An antibody against a DUF433 domain

An aspartate, offering its negative charge from a short loop between two helices, marks the site we are looking at. The target is a DUF433 domain-containing protein from Chloroflexota, and our binder is an antibody Fv. Every structure and every effect on binding here is a computed prediction, and may be mistaken.

Here is the target: MTIERTTHPYIIRNTAIYAGEPIIEGTRTTVRHVILLFQSGQDPEEIADSQHLSLAQVYDAISYFYDHEEEIRHYISHGE

Here is our starting antibody: VH: EVQLVESGGGLVQPGGSLRLSCAASGYLSDDFLLHWVRQAPGKGLEWVGMIPWKYGFERFNPNFKDRFTISADTSKNTAYLQMNSLRAEDTAVYYCATSNTEINALDYWGQGTLVTVSS VL: DIQMTQSPSSLSASVGDRVTITCKSSQSIYSLYRKRNRLAWYQQKPGKAPKLLIYWASTLQSGVPSRFSGSGSGTDFTLTISSLQPEDFATYYCQQSYGSSYTFGQGTKVEIK

The two are predicted to dock like this:
């Protein structure tokens, strides 16, 4: 098990969780999951409420996506 | 611009299953969402659920969880509504409709297909 | 889920009348992210699919006559038809798209007096 912190304060990788896919620290919620909800038309405040996250966590995941678009789009396309 | 044609409605026994199709014409961009909306005879509109055309998660009205499934086949430009364990109260006209993530309003609608659940 | 309540359930009116229909949501449907109320209005005639009239509470859909207008914010919304025309006799629905489940009002039937 290896935990890798990112430059985004709420986003980490843990090799024991989804093979190190970027997640929100302290949860099993992936950045991919947040982005898929966002792309489905849910606003950040709705995502925060439904996923039991703070608004800061949700916006940090969205920010991570824009800093790492190729990575997250790869997970979206191949993870289904 | 976008045309939608539903098919697959008909008479089915209680407890039965039915799959509805929504064939779209034209190009559907990445931000398109396909919705199912139903209307029982003489009643109002009820949102069944939706599926993003390309990326995202489907969402359902909680009243239909576990009985209905929405899917899409982008190669056939078609979305589907699978209905299982049908009940008399599921009798309705089923519409497909589109929205996008920007406006989130149902701007294009098909003509509807009637599902009758009756013994 | 966010409940949408329309008033009245039906009304009778004459051609030329000003008609107002109200819609109230059980909680705010204003999106801070989009700076919009996520509220739409639809018209439905017998035997036909609904037609989008207004989205974001007050934005008129392309091709919809300017006699239709929408107003309100937060939880209270109004559809106004400034001078009712013969083709406007129909049932009208509001709909919220803010929550995880979209919900419609129960509808308002506008009939010829």
């Amino acid at each position: 098990m290896t935990i890798e912190r990112t430059t985004h304060p709420y986003i980490i990788r843990n090799t024991a969780i989804y093979a190190g896919e970027p997640i929100i620290e302290g949860t099993r919620t992936t950045v991919r999951h947040v982005i898929l909800l966002f792309q489905s038309g849910q606003d950040p405040e709705e995502i925060a409420d439904s996923q039991h996250l703070s608004l800061a966590q949700v916006y940090d995941a969205i920010s991570y996506f824009y800093d790492h678009e190729e990575e997250i789009r790869h997970y979206i396309s191949h993870g289904e | 611009e976008v045309q939608l044609v539903e098919s697959g409605g008909g008479l089915v026994q209680p407890g039965g299953s039915l799959r509805l199709s929504c064939a779209a014409s034209g190009y559907l961009s990445d931000d398109f969402l396909l919705h199912w909306v139903r209307q029982a005879p003489g009643k109002g509109l009820e949102w069944v659920g939706m599926i993003p055309w390309k990326y995202g998660f489907e969402r359902f009205n909680p009243n239909f969880k576990d009985r209905f499934t929405i899917s899409a086949d982008t190669s056939k430009n078609t979305a589907y509504l699978q209905m299982n364990s049908l009940r008399a109260e599921d009798t309705a006209v089923y519409y497909c409709a589109t929205s996008n993530t920007e406006i989130n309003a149902l701007d294009y609608w098909g003509q509807g297909t009637l599902v009758t659940v009756s013994s | 889920d966010i409940q949408m309540t329309q008033s009245p359930s039906s009304l009778s009116a004459s051609v030329g009348d000003r008609v107002t229909i109200t819609c109230k949501s059980s909680q705010s449907i204003y999106s801070l992210y989009r700076k919009r109320n996520r509220l739409a209005w639809y018209q439905q005639k017998p035997g036909k699919a609904p037609k989008l009239l207004i989205y974001w509470a007050s934005t008129l859909q392309s091709g919809v006559p300017s006699r239709f207008s929408g107003s309100g914010s937060g939880t209270d919304f109004t559809l106004t038809i400034s001078s009712l025309q013969p083709e406007d006799f129909a049932t009208y629905y509001c709909q919220q798209s803010y929550g995880s489940s979209y919900t419609f009002g129960q509808g308002t039937k506008v009939e010829i007096k």

Antibody residues carry H: for the heavy chain or L: for the light, numbered sequentially along each chain, and target residues have no prefix. Our aspartate is Asp43. At the outset, the first light-chain loop surrounds it, while the heavy chain lies against the helix running from His33 to Ser40. Each design is one mutation of the best so far, which we call the incumbent.

We begin with tyrosine in place of H:Pro52, which rests on Ser40 from the second heavy-chain loop. Predicted affinity rises. The tyrosine covers Gln39 as well as Ser40, while H:Tyr55 picks up Leu36 and H:Thr101 picks up Ser40. The larger ring probably fills space along the helix that proline leaves empty. This design becomes the incumbent.

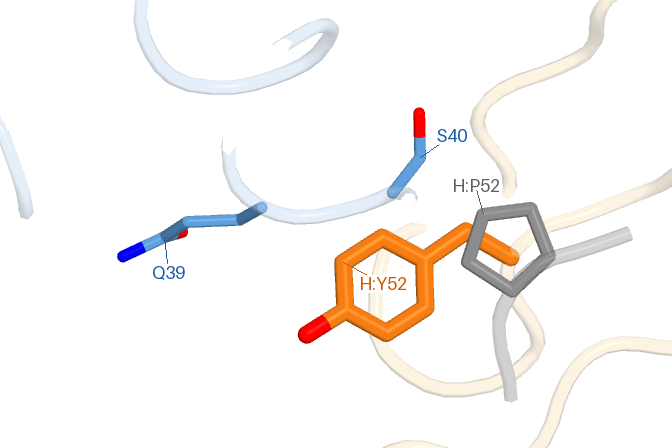
Tyrosine in place of H:Pro52 beside Gln39 and Ser40, with the old side chain gray, the new one orange and target residues blue. Dashes in these pictures mark polar contacts in a single prediction; some don't hold up in repeat predictions, and the text doesn't count them.

Now consider glutamine in place of H:Thr101, in the third heavy-chain loop, where threonine lies against Ser40 and Gly41. The mutation is predicted to strengthen binding. Glutamine leans on Gln39 and hydrogen-bonds to its backbone, and H:Tyr52 gains a bond to Gln39 too. Backbone groups at the end of a helix often have bonding capacity to spare, and the longer side chain seems able to reach one. We carry it forward.

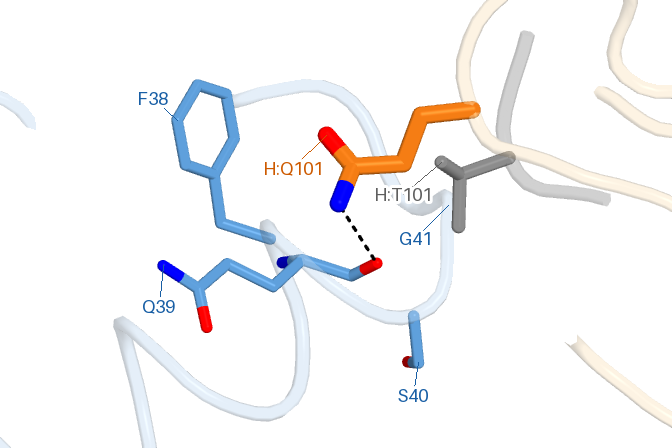
Glutamine in place of H:Thr101, with Phe38, Gln39, Ser40 and Gly41.

In the first heavy-chain loop, we try asparagine in place of H:Leu33, which touches Ser40. This design scores above the incumbent and succeeds it. Asparagine hydrogen-bonds to the backbone of Ser40, which leucine's side chain cannot do. H:Arg59 adds a bond to Ser40 and H:Tyr55 one to Arg73, though H:Tyr52 loses its bond to Gln39 and some packing on Ser40 goes. A small amide apparently suits this polar helix end better than a hydrocarbon.

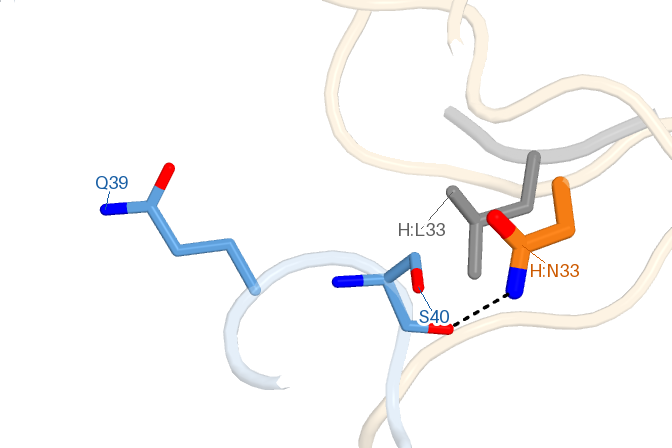
Asparagine in place of H:Leu33, with Gln39 and Ser40.

On the light chain, we put histidine in place of L:Arg38, which forms a salt bridge with Asp43 and a hydrogen bond to the backbone of Gly41. Predicted affinity falls sharply. Histidine manages only a hydrogen bond to Asp43, and L:Ser100 loses its bond to Glu46. Shorter and mostly uncharged, histidine presumably cannot do both of arginine's jobs. The arginine stays.

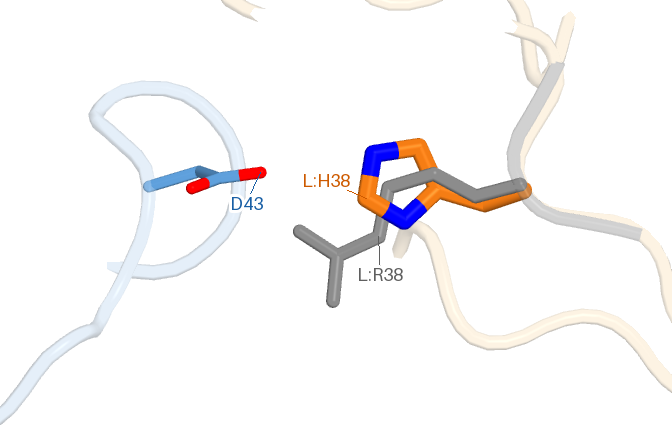
Histidine in place of L:Arg38 near Asp43, with the old binder laid onto the new pose.

What about arginine in place of H:Glu58, a residue in the second heavy-chain loop with no lasting target contact? The mutation is predicted to impair binding, so we keep glutamate. Arginine finds no partner either, but H:Tyr55 loses its bond to Arg73 and H:Arg59 its bond to the Ser40 backbone. Reversing the charge may disturb the loop, although any such effect is indirect.

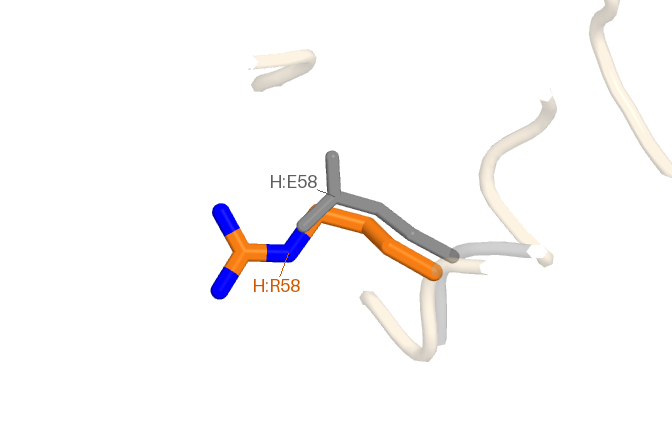
Arginine in place of H:Glu58, with no target residue close enough to draw.

Next comes asparagine in place of L:Ser31, whose hydroxyl hydrogen-bonds to Asp43. The design scores far below the incumbent. Asparagine bonds to Glu46 instead, and the antibody sits differently on the target. Even this modest enlargement may be too much for the space beside Asp43.

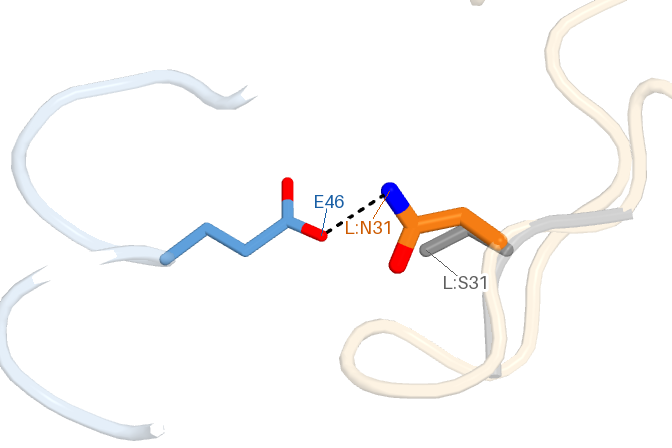
Asparagine in place of L:Ser31 near Glu46, with the old binder laid onto the new pose.

In the third light-chain loop, we try glutamine in place of L:Ser100, which makes a backbone hydrogen bond with Glu46. This is predicted to be strongly deleterious. No reliable binding arrangement emerges, so we have no new contacts to explain it. Perhaps the loop needs a small residue to approach Glu46.

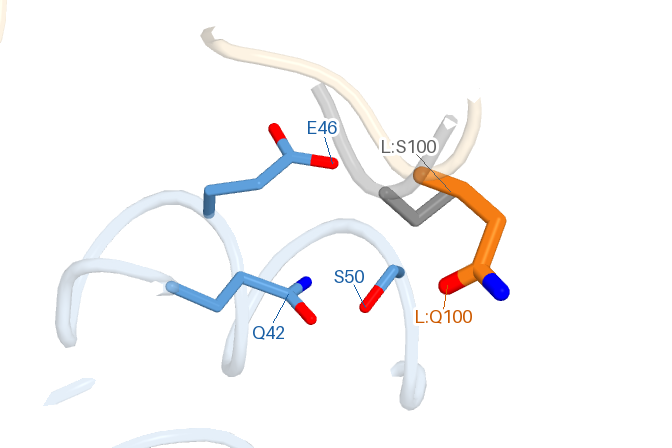
Glutamine in place of L:Ser100, with the variant laid onto the earlier pose beside Gln42, Glu46 and Ser50.

Suppose we put aspartate in place of L:Ser100, again starting from the serine and its bond to Glu46. Binding is predicted to weaken greatly. Aspartate hydrogen-bonds to Gln42 and Ser50, but the Glu46 bond is gone, as is one between H:Arg59 and Ser40. Charge repulsion from Glu46 may contribute, yet neutral glutamine also fares badly, so it cannot be the whole story.

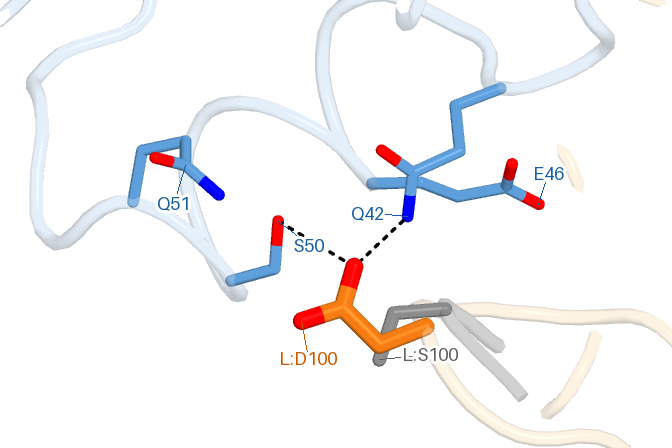
Aspartate in place of L:Ser100, with Gln42, Glu46, Ser50 and Gln51.

Close by, we try histidine in place of L:Tyr98, whose ring lies across Glu45 and Glu46. Predicted affinity falls a long way. Histidine touches only Glu45, and the bond from L:Ser100 to Glu46 disappears. Tyrosine's larger ring likely helps seat this loop against both glutamates, and we retain it.

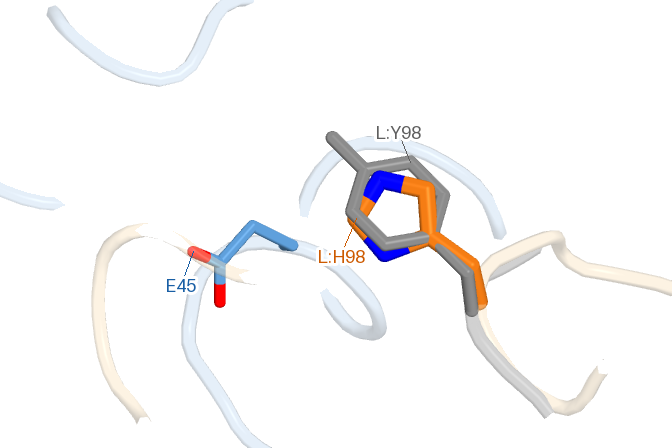
Histidine in place of L:Tyr98 near Glu45, with the old binder laid onto the new pose.

We return to the serine bonded to Asp43, with arginine in place of L:Ser31. The mutation is predicted to impair binding severely, and the modelled complex has no dependable arrangement. A positive charge looks attractive among these acidic residues, but arginine's bulk probably outweighs it.

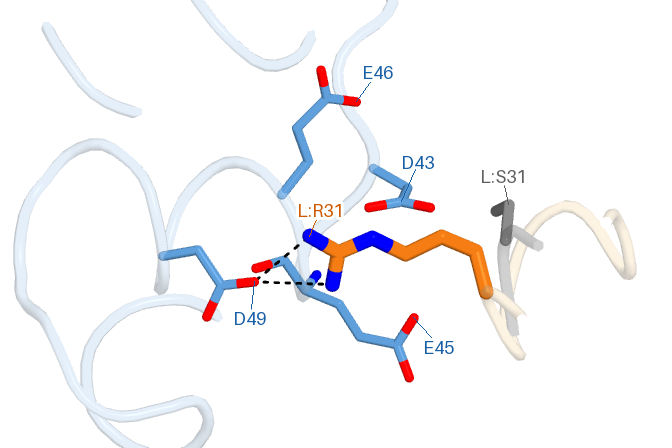
Arginine in place of L:Ser31, with Asp43, Glu45, Glu46 and Asp49.

Now take glutamine in place of L:Arg34, which lies against Asp43 and supplies its other salt bridge. This design scores far below the incumbent. Glutamine makes no persistent contact, and the antibody shifts its position. As with L:Arg38, the long, positive side chain appears to help anchor the light chain on Asp43.

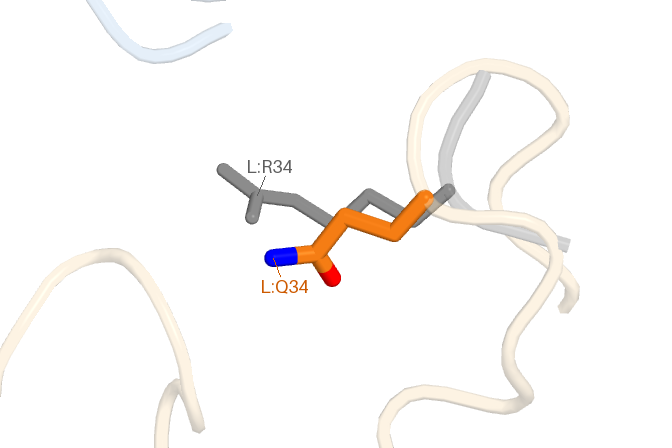
Glutamine in place of L:Arg34, with the old binder laid onto the new pose and no target residue close enough to draw.

With glutamate in place of L:Ser31, the hydroxyl that bonds to Asp43 gives way to a carboxylate. Predicted affinity falls steeply, and the antibody cannot be placed with confidence. Like charges may repel, but neutral, positive and negative replacements have all fared poorly here. What they share is being larger than serine, which suggests a tight fit.

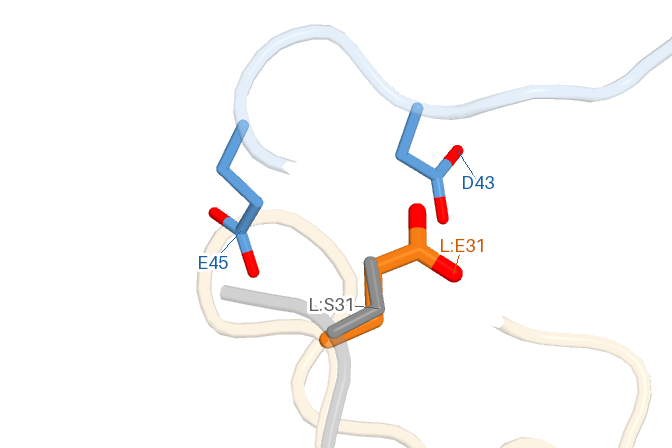
Glutamate in place of L:Ser31, with the variant laid onto the earlier pose beside Asp43 and Glu45.

One residue along, we put isoleucine in place of L:Leu32, which makes a backbone hydrogen bond with Glu45. The mutation is predicted to be highly deleterious, and it leaves no trustworthy complex to inspect. Isoleucine branches closer to the backbone than leucine does, so one possibility is that it alters the loop's shape.

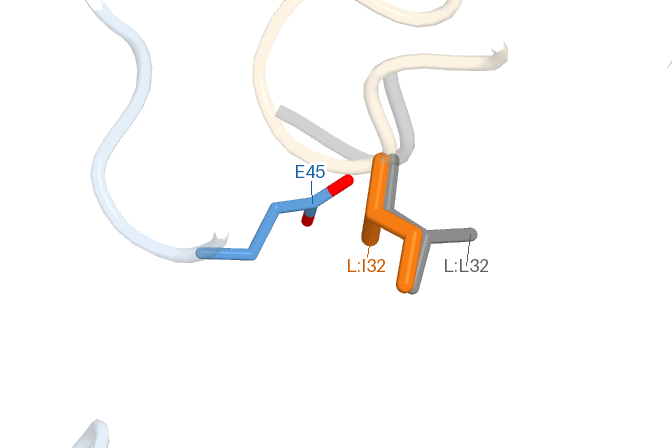
Isoleucine in place of L:Leu32, with the variant laid onto the earlier pose beside Glu45.

We also try histidine in place of L:Leu32, the same backbone partner of Glu45. It is predicted to weaken binding greatly. The backbone bond survives, and the ring even rests on Glu45, but on the heavy chain H:Tyr55 loses its bond to Arg73 and H:Arg59 one to Ser40. The local contacts do not explain the result. With isoleucine in mind, we may infer that leucine's particular shape helps position the antibody.

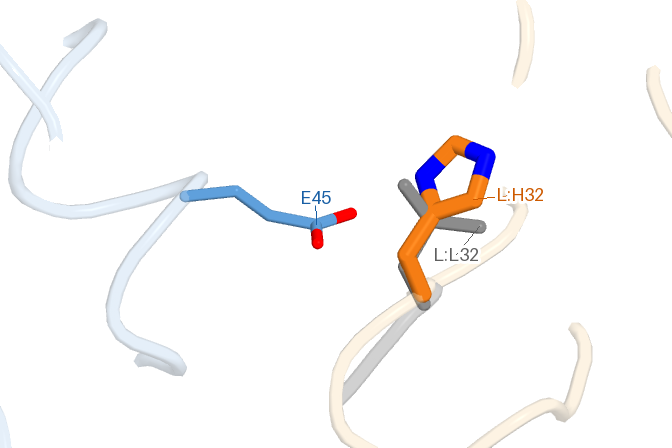
Histidine in place of L:Leu32, with Glu45.

Consider glutamate in place of L:Ser100, the serine linked to Glu46 by a backbone bond. The design scores below the incumbent, though less drastically than with glutamine or aspartate. Glutamate touches Leu37 and hydrogen-bonds to Gln51. Elsewhere, L:Gln27 bonds to Asp49, L:Ser31 bonds to Glu45 and L:Arg38 forms a salt bridge with Glu46, while L:Tyr33 leaves Phe38. These new contacts may partly compensate, but none of the larger residues is seen to preserve serine's bond.

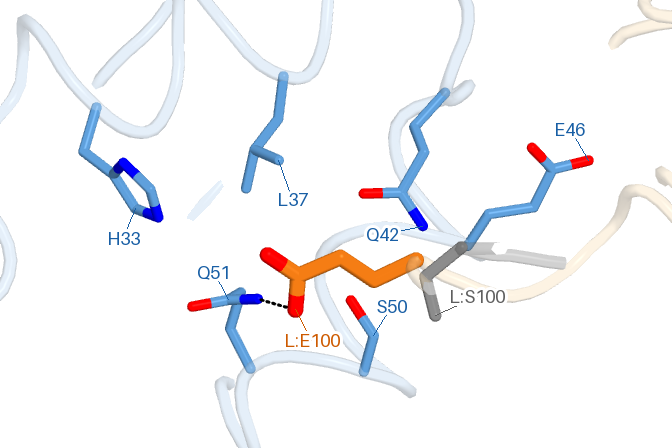
Glutamate in place of L:Ser100, with His33, Leu37, Gln42, Glu46, Ser50 and Gln51.

Our best design therefore carries H:Tyr52, H:Gln101 and H:Asn33, with the light chain unchanged. It scores far above the starting antibody, and its interface is modelled with confidence.

Here is its sequence: VH: EVQLVESGGGLVQPGGSLRLSCAASGYLSDDFNLHWVRQAPGKGLEWVGMIYWKYGFERFNPNFKDRFTISADTSKNTAYLQMNSLRAEDTAVYYCATSNQEINALDYWGQGTLVTVSS VL: DIQMTQSPSSLSASVGDRVTITCKSSQSIYSLYRKRNRLAWYQQKPGKAPKLLIYWASTLQSGVPSRFSGSGSGTDFTLTISSLQPEDFATYYCQQSYGSSYTFGQGTKVEIK

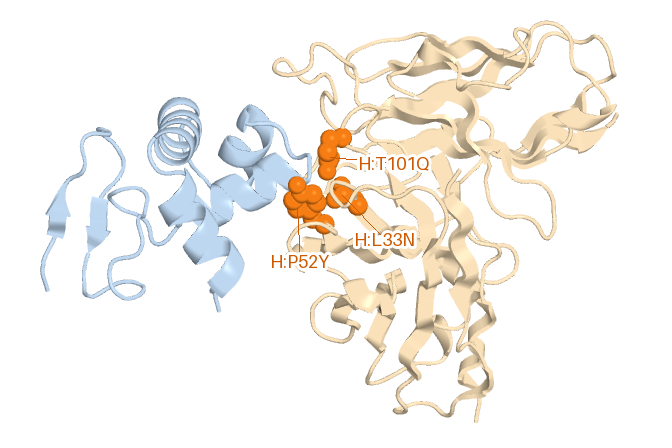
The whole final complex, with the target pale blue, the antibody pale orange and side chains that differ from the start as orange spheres.

So what does this target want? Around Gln39 and Ser40, the predictions favor an aromatic ring at H:52 for packing, and amides at H:33 and H:101 that reach the target's backbone. H:Arg59 also bonds to Ser40. H:Tyr55 and H:Phe57 cover the hydrophobic patch of Leu36, Leu37 and Ile76, and L:Tyr33 covers Phe38 and Pro44, though these positions go untested.

Around Asp43, the predictions favor arginines at L:34 and L:38 and a small hydroxyl at L:31. Against Glu45 and Glu46, they favor leucine at L:32, tyrosine at L:98 and serine at L:100. They argue against enlarging either serine, even to gain hydrogen bonds or a complementary charge, and against giving up the Asp43 salt bridges. They also warn us against assuming that a side chain is free to change because it makes no contact itself, as H:Glu58 shows.